Designing a Nanobody Against a Nucleoside Diphosphate Kinase Regulator

The site on this nucleoside diphosphate kinase regulator from Verrucomicrobiota posed a problem of mixed chemistry. Aliphatic and aromatic side chains, which favor burial, lay beside charged ones, which need water or a polar partner.

Target sequence: MNAADHMELSCVIAALGRLTERGRTELAALRTELERAEIVAPDEVPSDVITMNSRAELVDLDSNERMEFTLVFPREADIEEGRISVLAPLGTAMLGYHVGDEFEWVVPYGRRRLRVAAVRFQPEAALRAAA

Starting nanobody: EVQLVESGGGLVEAGGSLRLSCVASGLTFRSYDLAWFRQVPGQEREFVSHIQRYFNPTYYADSVKGRFTISRDNAKNAMYLQMNELKPDDTAVYYCAATRSDGPSYTSPEDVDFWGQGTQVTVSS

Predicted complex (target, then binder):
Amino acid sequence: MNAADHMELSCVIAALGRLTERGRTELAALRTELERAEIVAPDEVPSDVITMNSRAELVDLDSNERMEFTLVFPREADIEEGRISVLAPLGTAMLGYHVGDEFEWVVPYGRRRLRVAAVRFQPEAALRAAA
Amino acid sequence: EVQLVESGGGLVEAGGSLRLSCVASGLTFRSYDLAWFRQVPGQEREFVSHIQRYFNPTYYADSVKGRFTISRDNAKNAMYLQMNELKPDDTAVYYCAATRSDGPSYTSPEDVDFWGQGTQVTVSS
Repeated sequence: MNAADHMELSCVIAALGRLTERGRTELAALRTELERAEIVAPDEVPSDVITMNSRAELVDLDSNERMEFTLVFPREADIEEGRISVLAPLGTAMLGYHVGDEFEWVVPYGRRRLRVAAVRFQPEAALRAAA
Repeated sequence: EVQLVESGGGLVEAGGSLRLSCVASGLTFRSYDLAWFRQVPGQEREFVSHIQRYFNPTYYADSVKGRFTISRDNAKNAMYLQMNELKPDDTAVYYCAATRSDGPSYTSPEDVDFWGQGTQVTVSS
């Protein structure tokens, strides 16, 4: 995770935690993951990892349905445009995985298994290509 | 103005079937987690079924699992509940519910953003 995104996520977590009790509870896992995250230079981020503002394709391993999402900060969320907040359970779950990785998405009745099929756009990789 | 309009309720004999529909105006169901709740007078609204907006995962209360099926049709801006093998205990007012939350996503009554007016389902023994 790059340092700018880590800082902005930390600020968002702090602000939301002050606003709601539910926000404080749901943020605990994300806060723990941020405390453990390795902060690297943007050019050291692997190009196949889901980062903030990345566009990724996910596959539901139970149904084989595919959906594409852009992982965004909460203010930029727009479900109709496929922009999912990092604070939504699916957004939190997908952050940091590589293409080919499988991960669990927590839903009300349990967990769904998803796979990262592709990273279609990653800001860190796009910056390297433009340079 | 947002409106959720349920239909398909009525009187049915035990063992029968009903299909509930909910059609929305003023919002796009594609952007919402959707649920059915039911209520018996004097009790709190009880969760029945939920369908999420991403990949359509479904969840059912134990009391209806295997008998009820939730579905959605985003093109028609509609949600459905197929109720089979109905029992007298299923008698209640059934409510359509929609939740948009940008934060953690729950389907408890407190997190519901929009409710329908309800449709009566009565199951005779």

All structures and binding outcomes here were computed, not measured in an assay. Residues are numbered sequentially along each chain, not by an antibody scheme. Each candidate was compared with the working design, the best nanobody up to that point.

Candidate 1. For Tyr106Phe + Asp111Ser in CDR3, the model indicated essentially unaltered binding. Binder residue 106 exchanged contacts with target Arg22 and Glu26, including a hydrogen bond, for packing on Pro108. Residue 111 lost its salt bridge to Arg22. These polar links appeared dispensable or replaceable, and the working design stood.

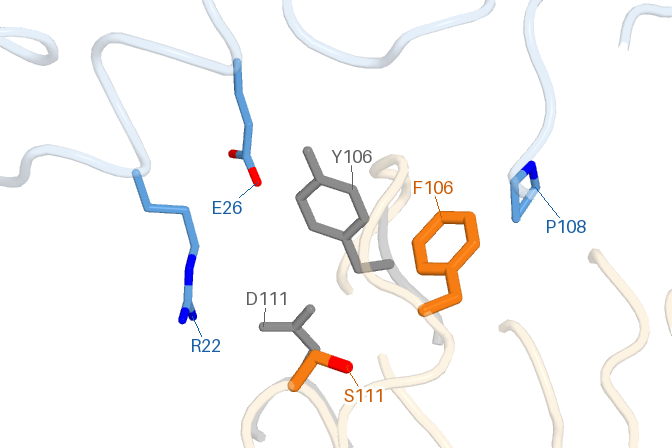
Tyr106Phe + Asp111Ser near target Arg22, Glu26 and Pro108, with old side chains gray, new ones orange and target residues blue. Only one of the repeated predictions is pictured each time, with dashes for its possible hydrogen bonds; the text goes by what most predictions agree on, which may be fewer bonds.

Candidate 2. The predicted effect of Gln52Leu + Tyr54Phe in CDR2 was to improve binding. Leu52 kept glutamine's contacts with target Trp105 and Val107. Phe54 still packed against target Met67, Phe69, Ile84, Leu90 and Trp105, and added Ile79. Removing polar groups probably made burial among these nonpolar neighbors less costly. Both substitutions entered the working design.

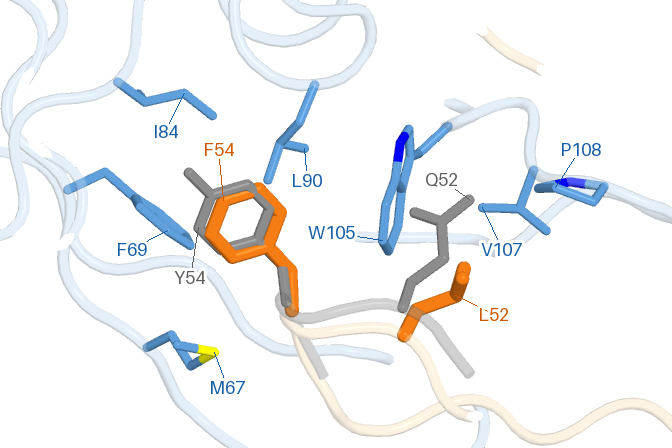
Gln52Leu + Tyr54Phe among target Met67, Phe69, Ile84, Leu90, Trp105 and Val107.

Candidate 3. The affinity of Asp102Phe + Thr107Ile in CDR3 was estimated to exceed that of the working design. Phe102, like the aspartate before it, only grazed the target. Ile107 kept threonine's contact with target Tyr109, adding a backbone hydrogen bond to it and packing on Pro108. Binder Ser105 formed a main-chain hydrogen bond with Tyr109, and binder Tyr106 packed against the same residue, suggesting a better-seated loop. Both substitutions were retained.

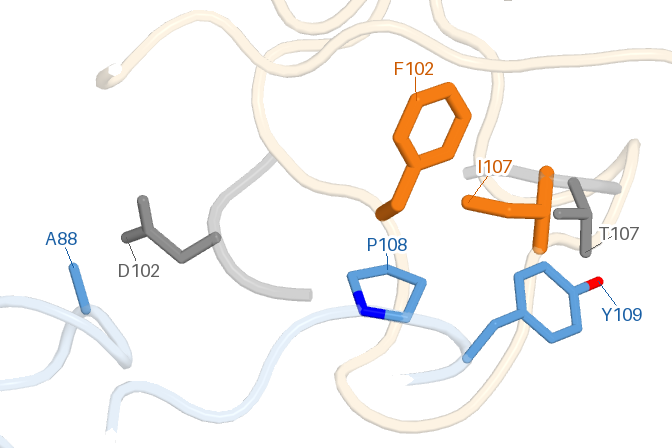
Thr107Ile + Asp102Phe near target Ala88, Pro108 and Tyr109.

Candidate 4. For Ser31Asn + Phe55Tyr, the model indicated severely impaired binding, with no reliable placement of the nanobody. Ser31 in CDR1 had rested on target Ile79. Phe55 in CDR2 had fitted among target Leu58, Met67, Phe69, Trp105 and Leu114, bordered by Asp60, Glu65 and Arg66. An added hydroxyl may have lacked room there, although Asn31 could also have contributed. The pair was discarded.

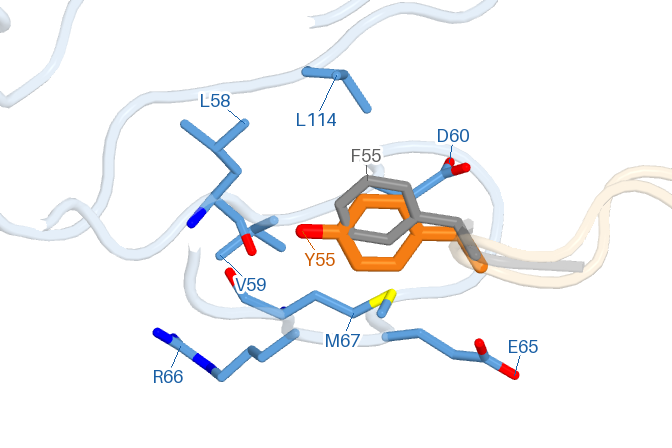
Phe55Tyr overlaid on the earlier pose, near target Leu58, Asp60, Met67 and Leu114.

Candidate 5. Ser31Ala + Ser101Asp was predicted to do essentially nothing to binding. Ala31 touched target Ile79 as serine had. Asp101 in CDR3, replacing a residue without steady contact, merely brushed target Pro89, while binder Leu52 lost its packing on target Trp105. The working design was unchanged.

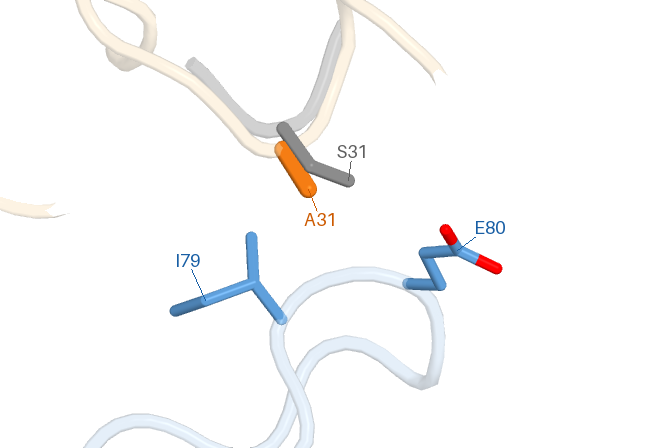
Ser31Ala beside target Ile79 and Glu80.

Candidate 6. The affinity of Phe54Ser + Tyr106His was estimated to be far below that of the working design, and no dependable complex emerged. Serine was probably too small and polar to fill the hydrophobic pocket of Phe54. Histidine also replaced a ring that had packed on target Tyr109, so the cause remained ambiguous. Neither was kept.

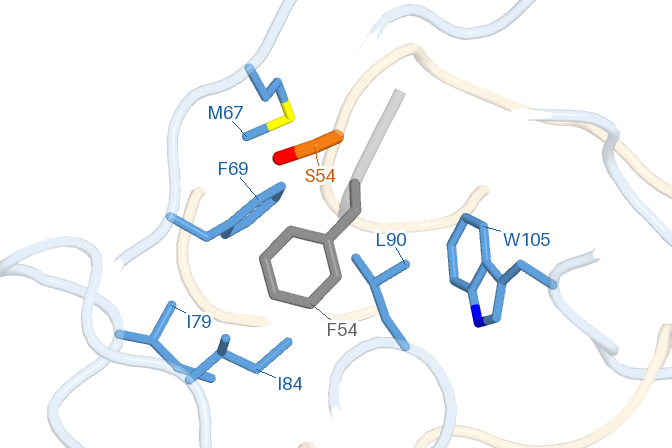
Phe54Ser overlaid on the earlier pose, among target Met67, Phe69, Ile84, Leu90 and Trp105.

Candidate 7. For Leu52Ile + Pro57Phe + Ser105Ile, the model indicated greatly impaired binding and left the pose uncertain. Leu52 had packed on target Trp105 and Val107, and Pro57 on Trp105 and Arg112. Binder Ser105 had bonded through its backbone to target Tyr109. New branching or the loss of proline's rigidity may have distorted the loops. The candidate was set aside.

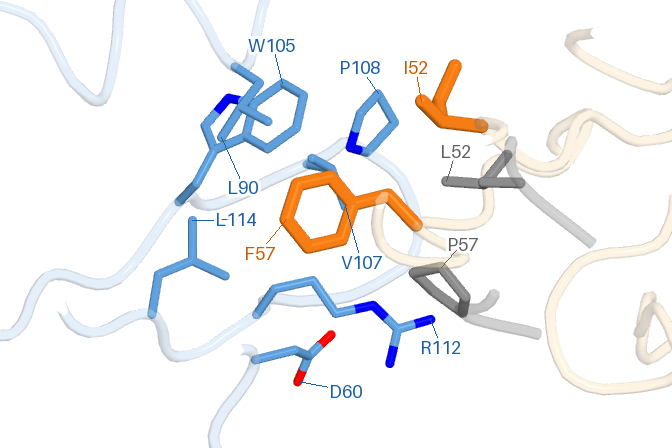
Pro57Phe + Leu52Ile near target Trp105, Val107 and Arg112.

Candidate 8. The predicted effect of Arg53Trp + Pro57Glu in CDR2 was to reduce binding sharply, without a credible pose. Arg53 had lain against target Ile79, where a bulky indole might not fit. Glutamate could in principle pair with target Arg112, but it lacked the ring that may have braced CDR2. Neither was adopted.

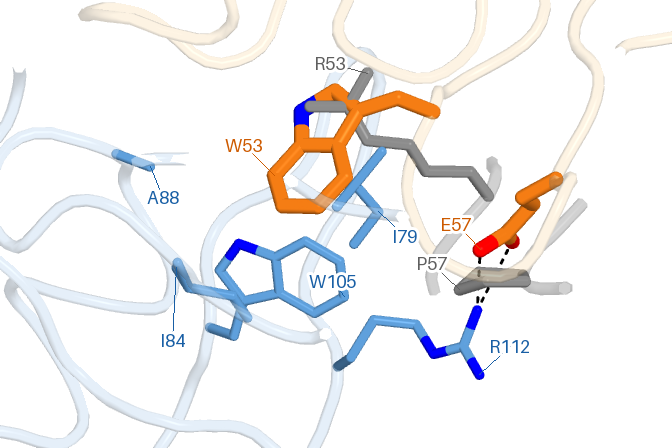
Arg53Trp + Pro57Glu near target Ile79, Trp105 and Arg112.

Candidate 9. The affinity of Arg53Leu + Phe54Leu + Pro57Leu was estimated to be much lower, and the nanobody could not be placed reliably. All three leucines replaced CDR2 residues that had packed on the target, including the flat ring in the pocket. Nonpolar character alone seemed insufficient without matching shape. The working design stood.

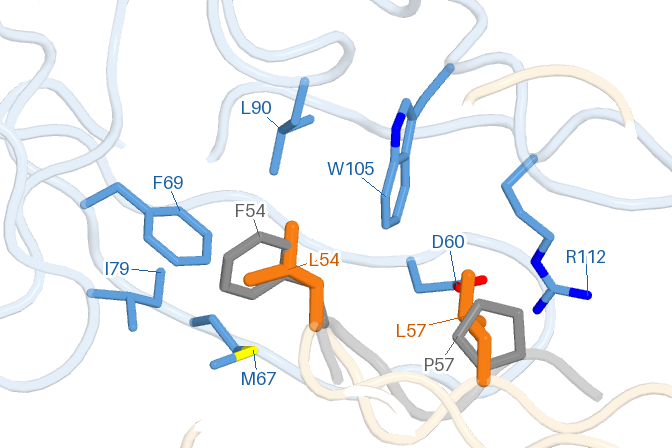
Phe54Leu + Pro57Leu near target Met67, Phe69, Leu90, Trp105 and Arg112.

Candidate 10. For Leu52Ile + Tyr106Phe, the model indicated strongly impaired binding. Ile52 still contacted target Trp105 and Val107, whereas Phe106 only skimmed Pro108 and Tyr109, the latter previously a firm contact. These modest changes did not explain so large a loss. Phe106 had been tolerated in candidate 1, but before CDR3 shifted, so neither substitution could be singled out. Both were dropped.

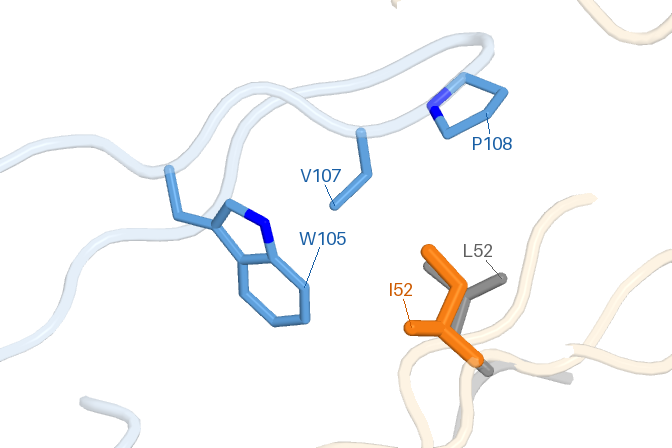
Leu52Ile beside target Trp105, Val107 and Pro108.

Candidate 11. The predicted effect of Phe55Met + Asn56Leu in CDR2 was to reduce binding greatly, leaving no trustworthy pose. Flexible methionine may have filled the recess by target Leu58 and Leu114 less well than a rigid ring. Asn56 had only brushed target Glu65 but might have supported the turn. The pair was rejected.

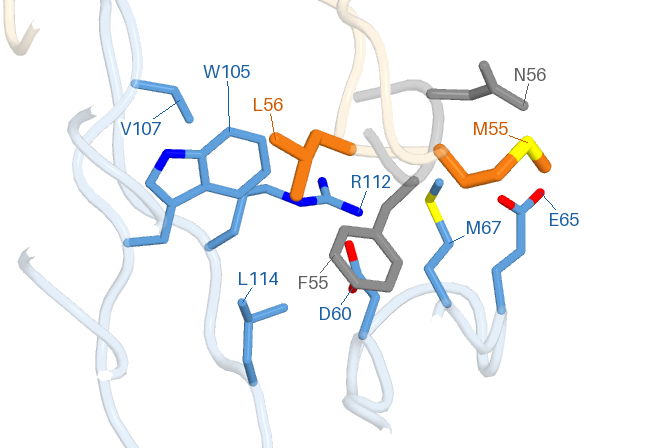
Phe55Met + Asn56Leu overlaid on the earlier pose, near target Glu65, Met67, Trp105 and Leu114.

Candidate 12. The affinity of Ser31Leu + Ile107Met was estimated to be lower than that of the working design. Leu31 reached target Glu80 as well as Ile79, and binder Phe102 gained packing on Ala88 and Pro89. However, Met107 made no steady contact, and binder Ser105 and Tyr106 lost their links to target Tyr109. That release probably outweighed the gains, and neither substitution was kept.

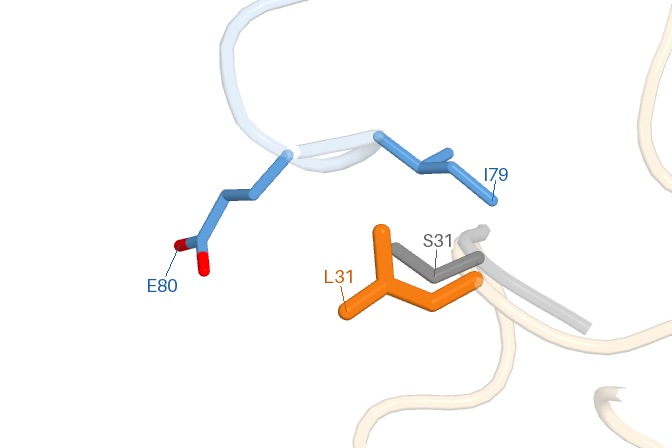
Ser31Leu beside target Ile79 and Glu80.

Candidate 13. For Ser31Ala + Thr99Ile + Pro104Met, the model indicated improved binding. Ala31 stayed on target Ile79, and residue 99 still had no steady contact. Where Pro104 had only grazed the surface, Met104 packed on target Pro89 and Val106, while binder Phe102 settled onto Ile79, Ala88 and Pro89. This nonpolar packing plausibly outweighed losing binder Ser105's backbone bond and Ile107's contact with target Pro108. All three entered the working design.

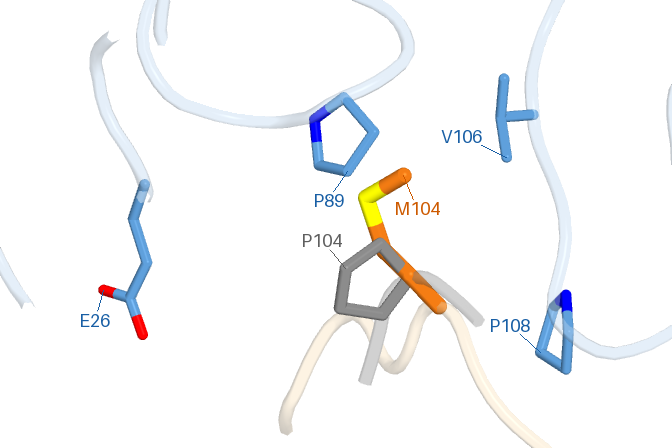
Pro104Met near target Glu26, Pro89, Val106 and Pro108.

Candidate 14. The predicted effect of Ala31Ile + His50Met + Phe55Pro was to reduce binding drastically, with no convincing complex. Ala31 had touched target Ile79, and His50 in CDR2 had touched Tyr109. Proline at 55 removed a broadly engaged ring and constrained the backbone, a likely but unisolated cause. The candidate was discarded.

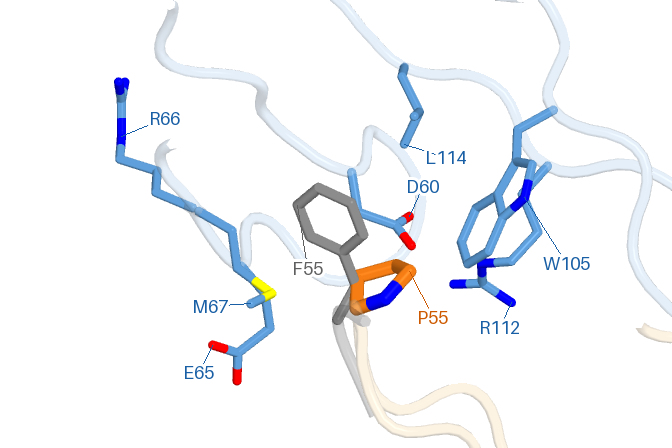
Phe55Pro overlaid on the earlier pose, near target Met67, Trp105 and Leu114.

Candidate 15. The affinity of Thr28Lys + Phe55Tyr + Tyr106Leu was estimated to be far lower, again without a reliable pose. Lysine in CDR1 offered a charge where Thr28 had touched target Glu80, and leucine removed a ring from target Tyr109. Tyr55 was shared with candidate 4, strengthening the suspicion that its hydroxyl fitted poorly. None was retained.

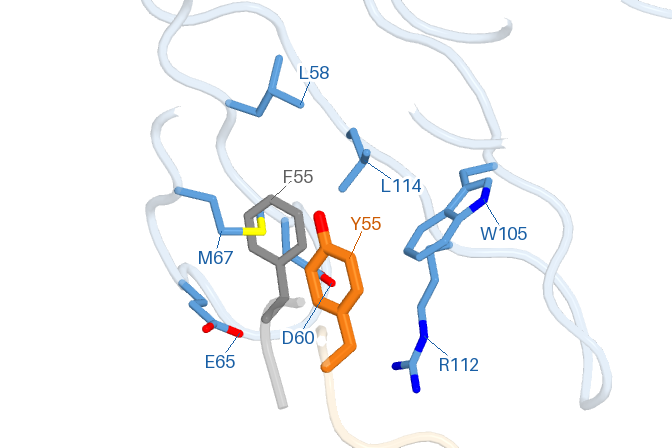
Phe55Tyr among target Leu58, Asp60, Glu65, Met67, Trp105 and Leu114.

The best design overall was candidate 13, carrying Ser31Ala + Gln52Leu + Tyr54Phe + Thr99Ile + Asp102Phe + Pro104Met + Thr107Ile. It was predicted to bind far better than the starting nanobody, with moderate confidence in the interface.

Final nanobody: EVQLVESGGGLVEAGGSLRLSCVASGLTFRAYDLAWFRQVPGQEREFVSHILRFFNPTYYADSVKGRFTISRDNAKNAMYLQMNELKPDDTAVYYCAAIRSFGMSYISPEDVDFWGQGTQVTVSS

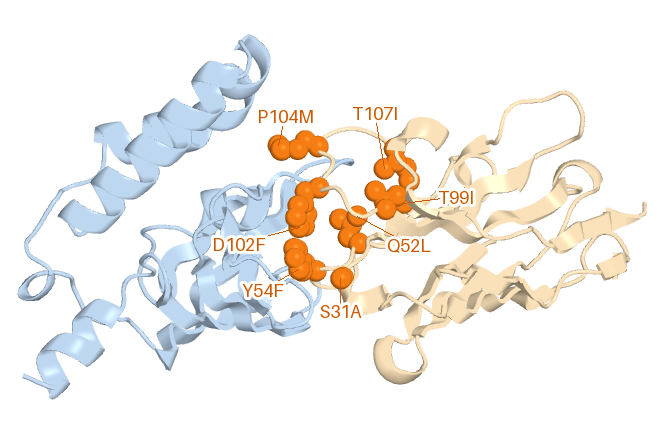
The final complex, with the target pale blue, the binder pale orange and side chains that differ from the start as orange spheres.

The predictions favored a CDR2 core of binder Phe54 and Phe55 in the hydrophobic surface around target Met67, Phe69 and Trp105, flanked by binder Leu52 and Pro57. In CDR3 they favored nonpolar Phe102 and Met104 around target Pro89, with binder Tyr106 against target Tyr109 and isoleucine kept at 107. A small residue sufficed at binder position 31, and the original polar links to target Arg22 and Glu26 appeared unnecessary. The predictions disfavored giving up the aromatic ring at binder position 54, replacing Phe55, Pro57 or Arg53, and placing isoleucine at 52. Because substitutions always came in groups, these preferences remained inferences about individual positions.